A glutamine on one of the target's helices sits among the residues that the starting nanobody contacts with its CDR1 and CDR3 loops. The target is a STAS/SEC14 domain-containing protein from an unclassified Thalassotalea, and the sequence may be one domain of it. All structures and effects described here come from computation, and none was measured in an experiment.

Target sequence: MKYTMTFGMIHKVANNIVEIFLDENSVFNIETYKEYREFINQNFEKPYGVIINQVNKADFDNDVVTPIVKNEDVAGIASVTYWRENERVAKRFIKLAQDHRLPMRTFSAYQLGRMKARQWLELEILKQSENV

Starting nanobody: QVKLQESGGGLVQPGGSLRLSCASSVPVSSIGQNGWYRQAPGKQRELVAGIFKSGAILYADSVKGRFTISRDDAKNTVFLQMNSLTTEDTAVYYCNASDSVGRKIYHYWGQGTQVTVSS

Predicted starting complex, target first:
Amino acid sequence: MKYTMTFGMIHKVANNIVEIFLDENSVFNIETYKEYREFINQNFEKPYGVIINQVNKADFDNDVVTPIVKNEDVAGIASVTYWRENERVAKRFIKLAQDHRLPMRTFSAYQLGRMKARQWLELEILKQSENV
Amino acid sequence: QVKLQESGGGLVQPGGSLRLSCASSVPVSSIGQNGWYRQAPGKQRELVAGIFKSGAILYADSVKGRFTISRDDAKNTVFLQMNSLTTEDTAVYYCNASDSVGRKIYHYWGQGTQVTVSS
């Protein structure tokens, strides 16, 4: 099921897995993060996995990186990449995610990245649910 | 307990319009998400439009540009304006209120109102 928000589109992949598509040339900031959180809080089971689909050229404000990584309801973040510039965006999250023990990985869209991202997140969610 | 009562359903021709209303027994501004779901025969109930406590709005892609959700906080009422209706919009429409407590989401449902789009 696909939904339109102010920042782009959300694909509900499963009850506990969300795929996010940011609008072309947009910047995801703290205000749009709050809107995204309201949607997640009312429509997804926790813990949940996040797929950031980087098909569009978009960026994240510096002030949103930390709240995203520190969200204890997130089991993992998968970035689906389409070109080299996408890797630069992902790098801004990776160090902080490691420091907070948040699983985060990148997957190439041209090597079945969307499917592999979903499969990886399903496993991460299961591991974390069994340890609680 | 939240009680919800829908009105405004009915029979309409393709291309026509309907306006659904949902009266709430509690302030709509205090609820995490107010929204409309629909269920066609043999299909799962699906979220069509929502309005959050903050006033932020979402639409299912299938209704974007045709449907408008709104709320009147003074009257504790949520509305769904449905324009350019097609036969694919035929369903029972349910008013919903949802809140998160901890990691659990609690739903309250109206009785449903039938919308039929037929020539």
């Amino acid at each position: 099921m696909k939904y339109t928000m102010t920042f782009g589109m959300i694909h509900k992949v499963a009850n506990n897995i969300v795929e996010i598509f940011l609008d072309e040339n947009s910047v995801f900031n703290i205000e749009t993060y709050k809107e995204y959180r309201e949607f997640i809080n009312q429509n997804f089971e926790k813990p949940y996995g996040v797929i950031i689909n980087q098909v569009n050229k978009a960026d994240f404000d510096n002030d949103v990186v930390t709240p995203i990584v520190k969200n204890e309801d997130v089991a993992g973040i998968a970035s689906v990449t389409y070109w080299r510039e996408n890797e630069r965006v992902a790098k801004r999250f990776i160090k902080l995610a490691q420091d907070h023990r948040l699983p985060m990985r990148t997957f190439s869209a041209y090597q079945l990245g969307r499917m592999k991202a979903r499969q990886w997140l399903e496993l991460e969610i299961l591991k974390q649910s069994e340890n609680v | 307990q939240v009680k919800l009562q829908e009105s405004g359903g009915g029979l309409v021709q393709p291309g026509g319009s309907l306006r659904l209303s949902c009266a709430s027994s509690v302030p709509v501004s205090s609820i995490g998400q107010n929204g409309w779901y629909r269920q066609a025969p043999g299909k799962q109930r699906e979220l069509v439009a929502g309005i959050f406590k903050s006033g932020a709005i979402l639409y299912a892609d299938s209704v974007k540009g045709r449907f408008t959700i709104s709320r009147d906080d003074a009257k504790n009422t949520v509305f769904l304006q449905m324009n350019s209706l097609t036969t694919e919009d035929t369903a029972v429409y349910y008013c919903n209120a949802s809140d998160s407590v901890g990691r659990k989401i609690y739903h309250y449902w109206g009785q449903g109102t039938q919308v039929t789009v037929s020539s």

Residues are numbered sequentially along each chain, without an antibody numbering scheme. Every substitution is in the binder, and each variant is compared with the current lead, initially the starting nanobody.

## Positions 32, 54 and 56

Q: What happens when p.Gly32Leu, p.Ser54Asp and p.Ala56Phe are combined?

A: The variant is predicted to be severely damaging, and no reliable complex emerges. In the lead, Gly32 grazes target Gln42, Ser54 hydrogen-bonds to target Glu38, and Ala56 rests against target Glu35. Aspartate may be repelled by these glutamates and the larger side chains may not fit, but the effects cannot be separated.

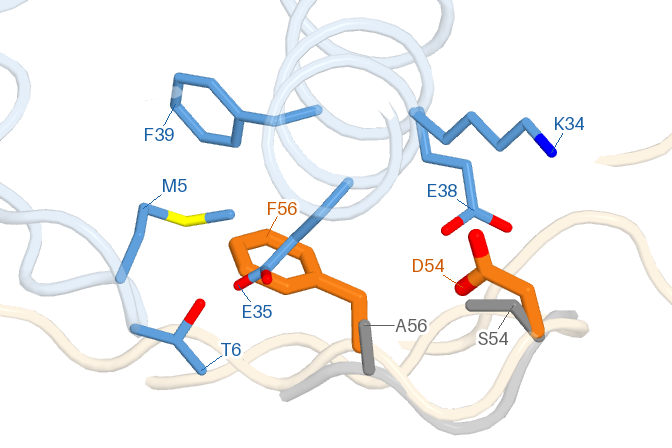
p.Ser54Asp and p.Ala56Phe are overlaid on the earlier pose near target Glu35 and Glu38, with old side chains gray, new ones orange and target residues blue. The close-ups each come from a single predicted structure, whose polar contacts are dashed; the description keeps to bonds found in a majority of the models.

## Positions 100, 103 and 105

Q: How do p.Ser100Glu, p.Arg103Tyr and p.Ile105Val fare in CDR3?

A: They are predicted to be highly damaging, leaving the binding mode uncertain. The lead's Ser100 hydrogen-bonds to the backbone of target Asn41, and Ile105 lies against target Gln42 and Asn43. Arg103 touches target Lys46, bonds to the Glu72 backbone and forms a salt bridge with Asp73. Tyrosine cannot supply that positive charge, which may be part of the cost.

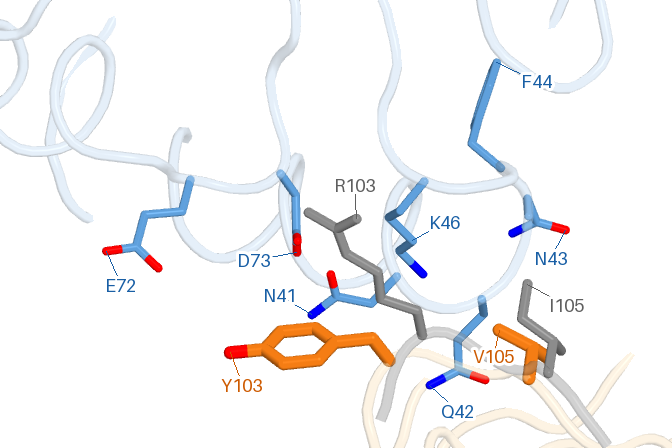
p.Ile105Val and p.Arg103Tyr are overlaid on the earlier pose near target Gln42, Asn43, Glu72 and Asp73.

## Position 52

Q: What does p.Phe52Leu do in CDR2?

A: It is predicted to be tolerated, with no clear gain, so the lead stays. Leucine keeps phenylalanine's packing against target Glu38 and Phe39 and also reaches Gln42, while binder Lys53 gains a backbone hydrogen bond to Glu38. An aromatic ring seems unnecessary here.

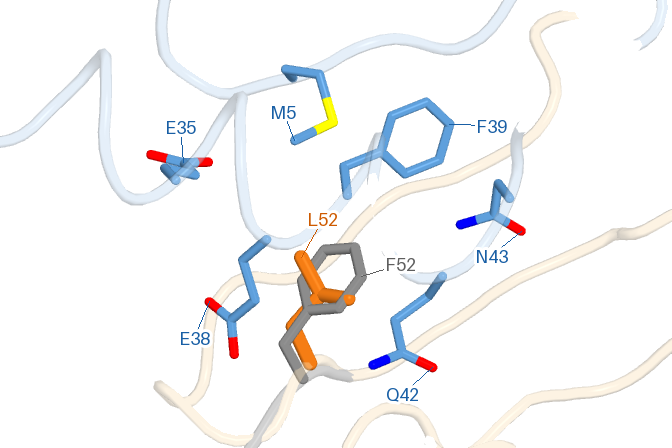
p.Phe52Leu is shown with target Glu38, Phe39 and Gln42.

## Positions 52, 58 and 103

Q: What if p.Phe52Leu comes with p.Leu58Arg and p.Arg103Asn?

A: This combination is predicted to be very damaging and gives no dependable pose. Since Leu52 is tolerated alone, suspicion falls on the other two. Arg58 brings charge to where leucine meets the target's hydrophobic Tyr3, Met5 and Phe39, and Asn103 cannot form the salt bridge to target Asp73.

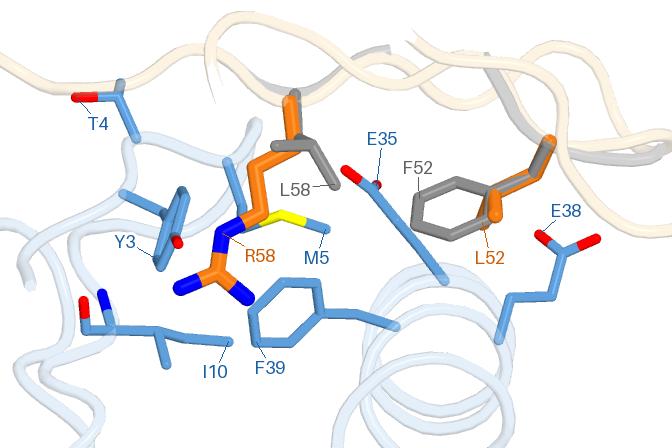
p.Leu58Arg and p.Phe52Leu are overlaid on the earlier pose beside target Tyr3, Met5, Glu38 and Phe39.

## Positions 58 and 99

Q: What is the effect of p.Leu58Phe with p.Asp99Asn?

A: The pair is predicted to be advantageous and becomes the current lead. Phe58 meets the same target Tyr3, Met5 and Phe39, perhaps filling this patch more fully. Asn99 sheds a negative charge and, like aspartate, only brushes target Gln42. Binder Leu47 gains a backbone hydrogen bond to target Tyr3, while Ser54 loses its backbone bond to target Glu38. Either substitution could supply the benefit.

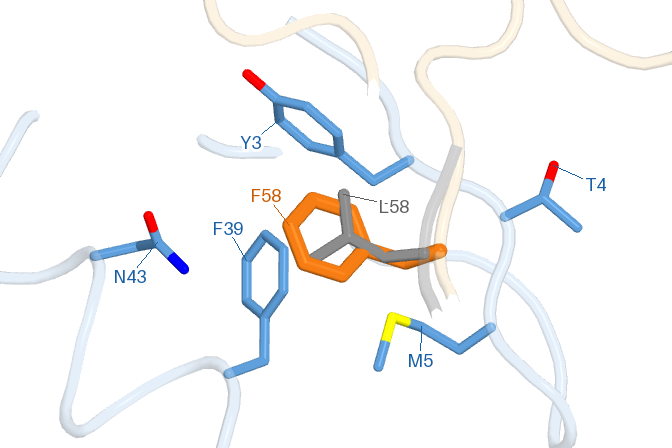
p.Leu58Phe is shown with target Tyr3, Met5 and Phe39.

## Position 100

Q: How does p.Ser100Ile perform?

A: It is predicted to be damaging. Isoleucine lies against target Asn41 and Gln42 but has no hydroxyl to maintain serine's bond to the Asn41 backbone. Binder Arg103 also loses its bond to the backbone of target Glu72. Added packing apparently does not repay the lost polar contacts.

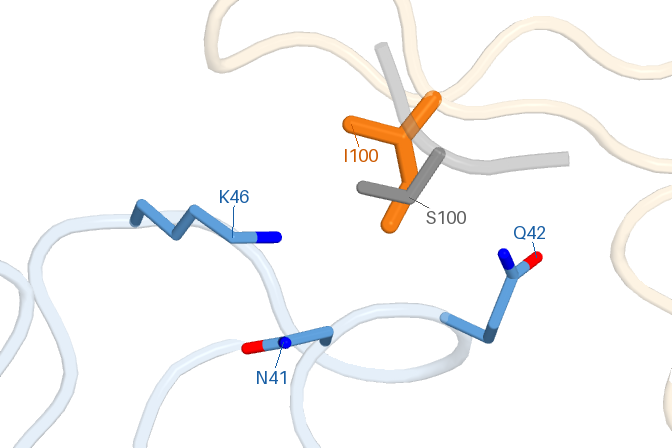
p.Ser100Ile is shown with target Asn41, Gln42 and Lys46.

## Position 52 again

Q: What does p.Phe52Leu do with Phe58 and Asn99 in place?

A: Here it is predicted to be advantageous, and it is carried forward. Leucine again adds target Gln42 to its contacts with Glu38 and Phe39. Binder Lys53 and Ser54 both gain backbone hydrogen bonds to Glu38, although Leu47 loses its bond to target Tyr3. The smaller residue may let CDR2 settle better alongside Phe58, so a neutral substitution can be worth retesting in a new background.

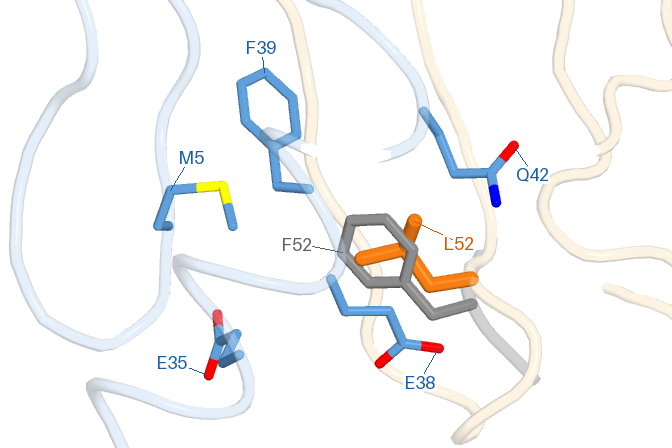
p.Phe52Leu is shown with target Glu35, Glu38, Phe39 and Gln42.

## Positions 57 and 102

Q: What follows from p.Ile57Thr and p.Gly102Lys?

A: They are predicted to be tolerated, with little net change, and are not kept. Thr57 skims target Thr4, as isoleucine does, and also Glu35. Position 102 has no lasting target contact either way. Binder Arg103 loses its bond to the target Glu72 backbone without an evident overall penalty.

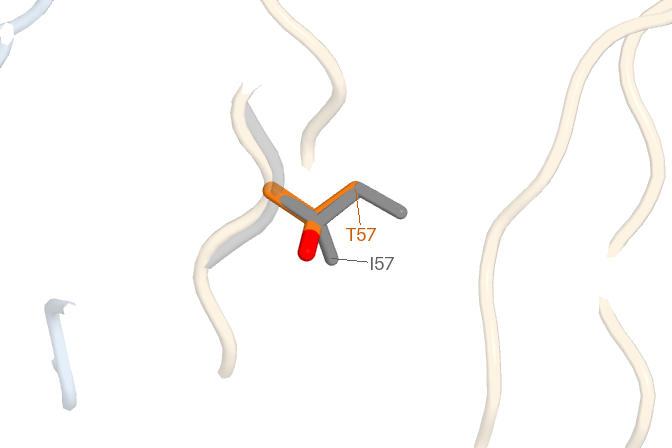
p.Ile57Thr is shown with no target residue near enough to be drawn.

## Positions 32 and 58

Q: How does the lead respond to p.Gly32Arg and p.Phe58Tyr?

A: The result is predicted to be damaging. Arg32 presses against target Gln42, which glycine hardly reaches, and Tyr58 retains target Tyr3, Met5 and Phe39. Binder Ser100 switches its hydrogen bond from the target Asn41 backbone to Gln42, and Ile105 loses target Asn43. Crowding at Gln42 or a hydroxyl in the hydrophobic patch could be responsible.

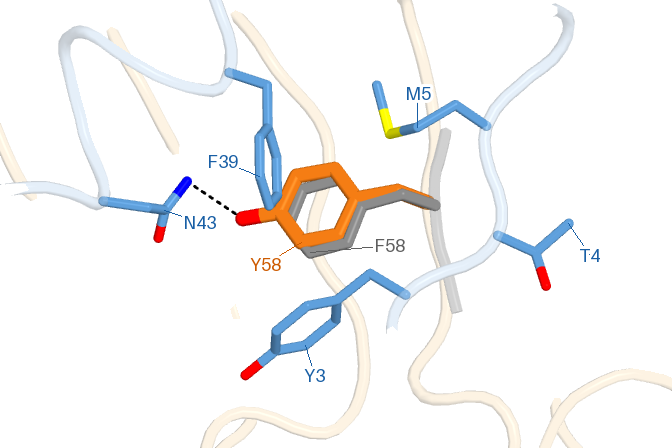
p.Phe58Tyr is shown with target Tyr3, Met5 and Phe39.

## Positions 57 and 103

Q: What comes of p.Ile57Leu plus p.Arg103Met?

A: This variant is predicted to be strongly damaging. Leu57 makes no persistent target contact, and Met103 lies against target Phe21 instead of Lys46, Glu72 and Asp73. Binder Phe58 also loses target Met5. The pose appears to shift, plausibly because uncharged methionine cannot anchor CDR3 to Asp73.

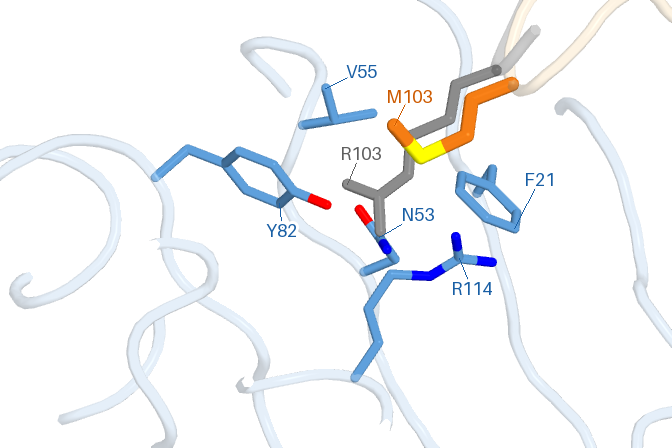
p.Arg103Met is shown near target Phe21, with the old binder overlaid on the new pose.

## Positions 33, 57 and 100

Q: What do p.Gln33Asp, p.Ile57Val and p.Ser100Trp do together?

A: They are predicted to be severely damaging, with no credible complex. The lead's Gln33 lies against target Gln42 and hydrogen-bonds to Asn43, which the shorter, charged aspartate may not manage. Tryptophan replaces Ser100's small hydroxyl with a bulky ring system, while position 57 has little contact to lose. No single cause is established.

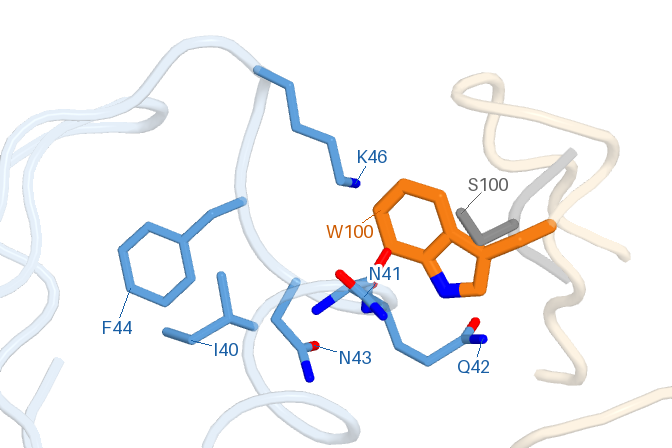
p.Ser100Trp is overlaid on the earlier pose near target Asn41 and Gln42.

## Positions 57, 59 and 107

Q: How do p.Ile57Thr, p.Tyr59Phe and p.His107Arg fare?

A: The trio is predicted to be advantageous and forms the new lead. Arg107 hydrogen-bonds to the backbone of target Gln42, whereas histidine has no stable contact. Phe59 preserves the backbone-to-backbone bond with target Thr4, and Thr57 remains peripheral. Binder Ser100 gains packing against target Asn41, while Leu52 loses Gln42 and Ile105 loses Asn43. Arginine's reach is a plausible explanation, though it is not tested alone.

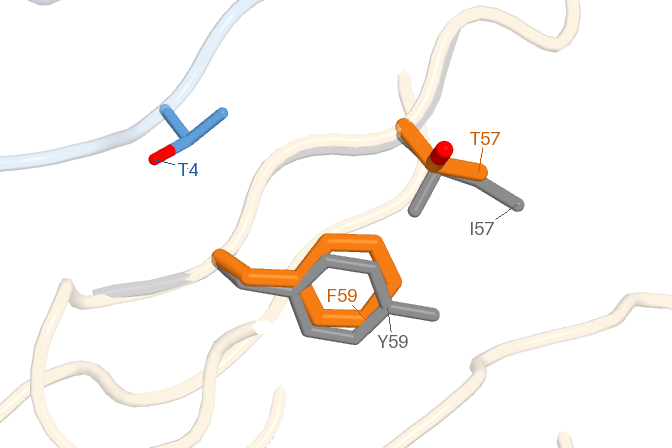
p.Tyr59Phe and p.Ile57Thr are shown with target Thr4.

## Positions 58, 100 and 107

Q: What happens with p.Phe58Ile, p.Ser100Asn and p.Arg107Ile?

A: The set is predicted to be highly damaging and yields no trustworthy pose. Branched isoleucine may fit the target's Tyr3, Met5 and Phe39 patch poorly. Asn100 may not reproduce serine's bond to the target Asn41 backbone, and the Ile107 side chain cannot hydrogen-bond to target Gln42. Any of these could contribute.

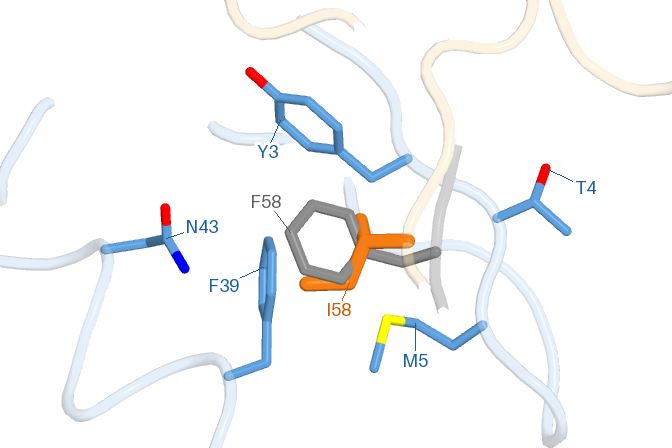
p.Phe58Ile is shown with target Tyr3, Met5 and Phe39.

## Position 98

Q: What is the effect of p.Ser98Val?

A: It is predicted to be damaging. Valine touches target Gln42 but forfeits serine's hydrogen bond to it. Binder Ser100 picks up a bond to Gln42 yet loses packing against target Asn41, and Ile105 loses Gln42. A small polar side chain seems to suit this spot better.

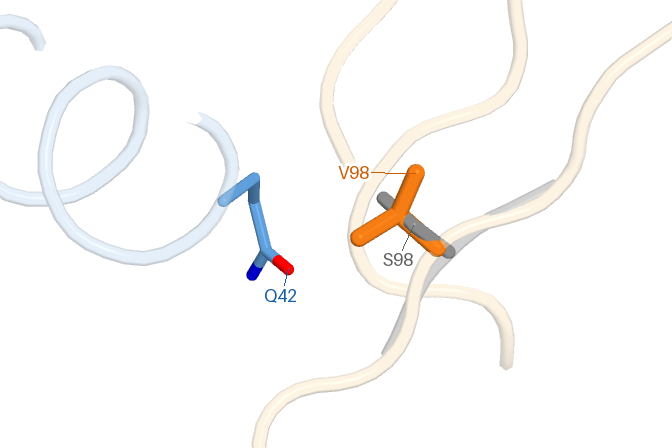
p.Ser98Val is shown with target Gln42.

## Positions 33, 98 and 99

Q: How do p.Gln33Tyr, p.Ser98His and p.Asn99Leu perform?

A: They are predicted to be very damaging, and the complex cannot be placed with confidence. All three positions adjoin target Gln42 in the lead. Larger rings at 33 and 98 may crowd it and disrupt the hydrogen bonds to target Asn43 and Gln42, though their separate roles are unknown.

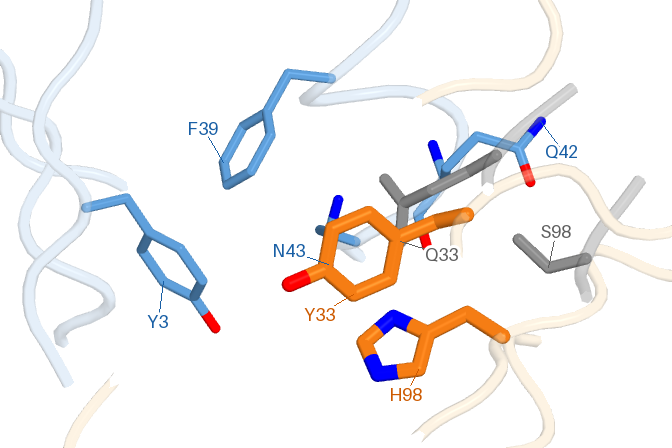
p.Gln33Tyr and p.Ser98His are shown with target Phe39, Gln42 and Asn43.

## The resulting design

The best design carries p.Phe52Leu, p.Ile57Thr, p.Leu58Phe, p.Tyr59Phe, p.Asp99Asn and p.His107Arg. It is predicted to be far better than the starting nanobody, with a confidently modelled interface.

Final nanobody: QVKLQESGGGLVQPGGSLRLSCASSVPVSSIGQNGWYRQAPGKQRELVAGILKSGATFFADSVKGRFTISRDDAKNTVFLQMNSLTTEDTAVYYCNASNSVGRKIYRYWGQGTQVTVSS

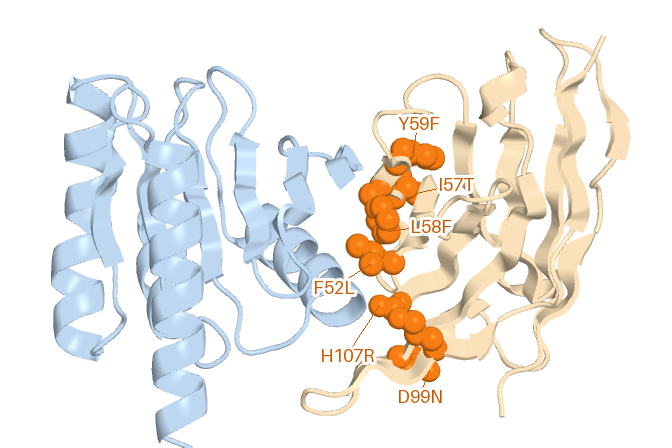
The whole final complex has the target in pale blue, the binder in pale orange and the changed side chains as orange spheres.

## What this target wants

The predictions favor polar partners around target Asn41, Gln42 and Asn43: binder Gln33, small hydroxyls at 98 and 100, and possibly the long reach of Arg107. They also favor keeping Arg103 opposite target Asp73, since every variant replacing it fares much worse, though always with other substitutions.

In CDR2, the favored arrangement is Phe58 against target Tyr3, Met5 and Phe39, with Leu52 beside it and Ser54 bonding to target Glu38. Binder residues 59 and 61 pair through their backbones with target Thr4 and Lys2, while position 57 seems more permissive.

The predictions argue against exchanging Ser98 or Ser100 for branched hydrophobic residues. Less certainly, they discourage bulk at 32 and 33, negative charge near target Glu38, and polar or charged groups at 58.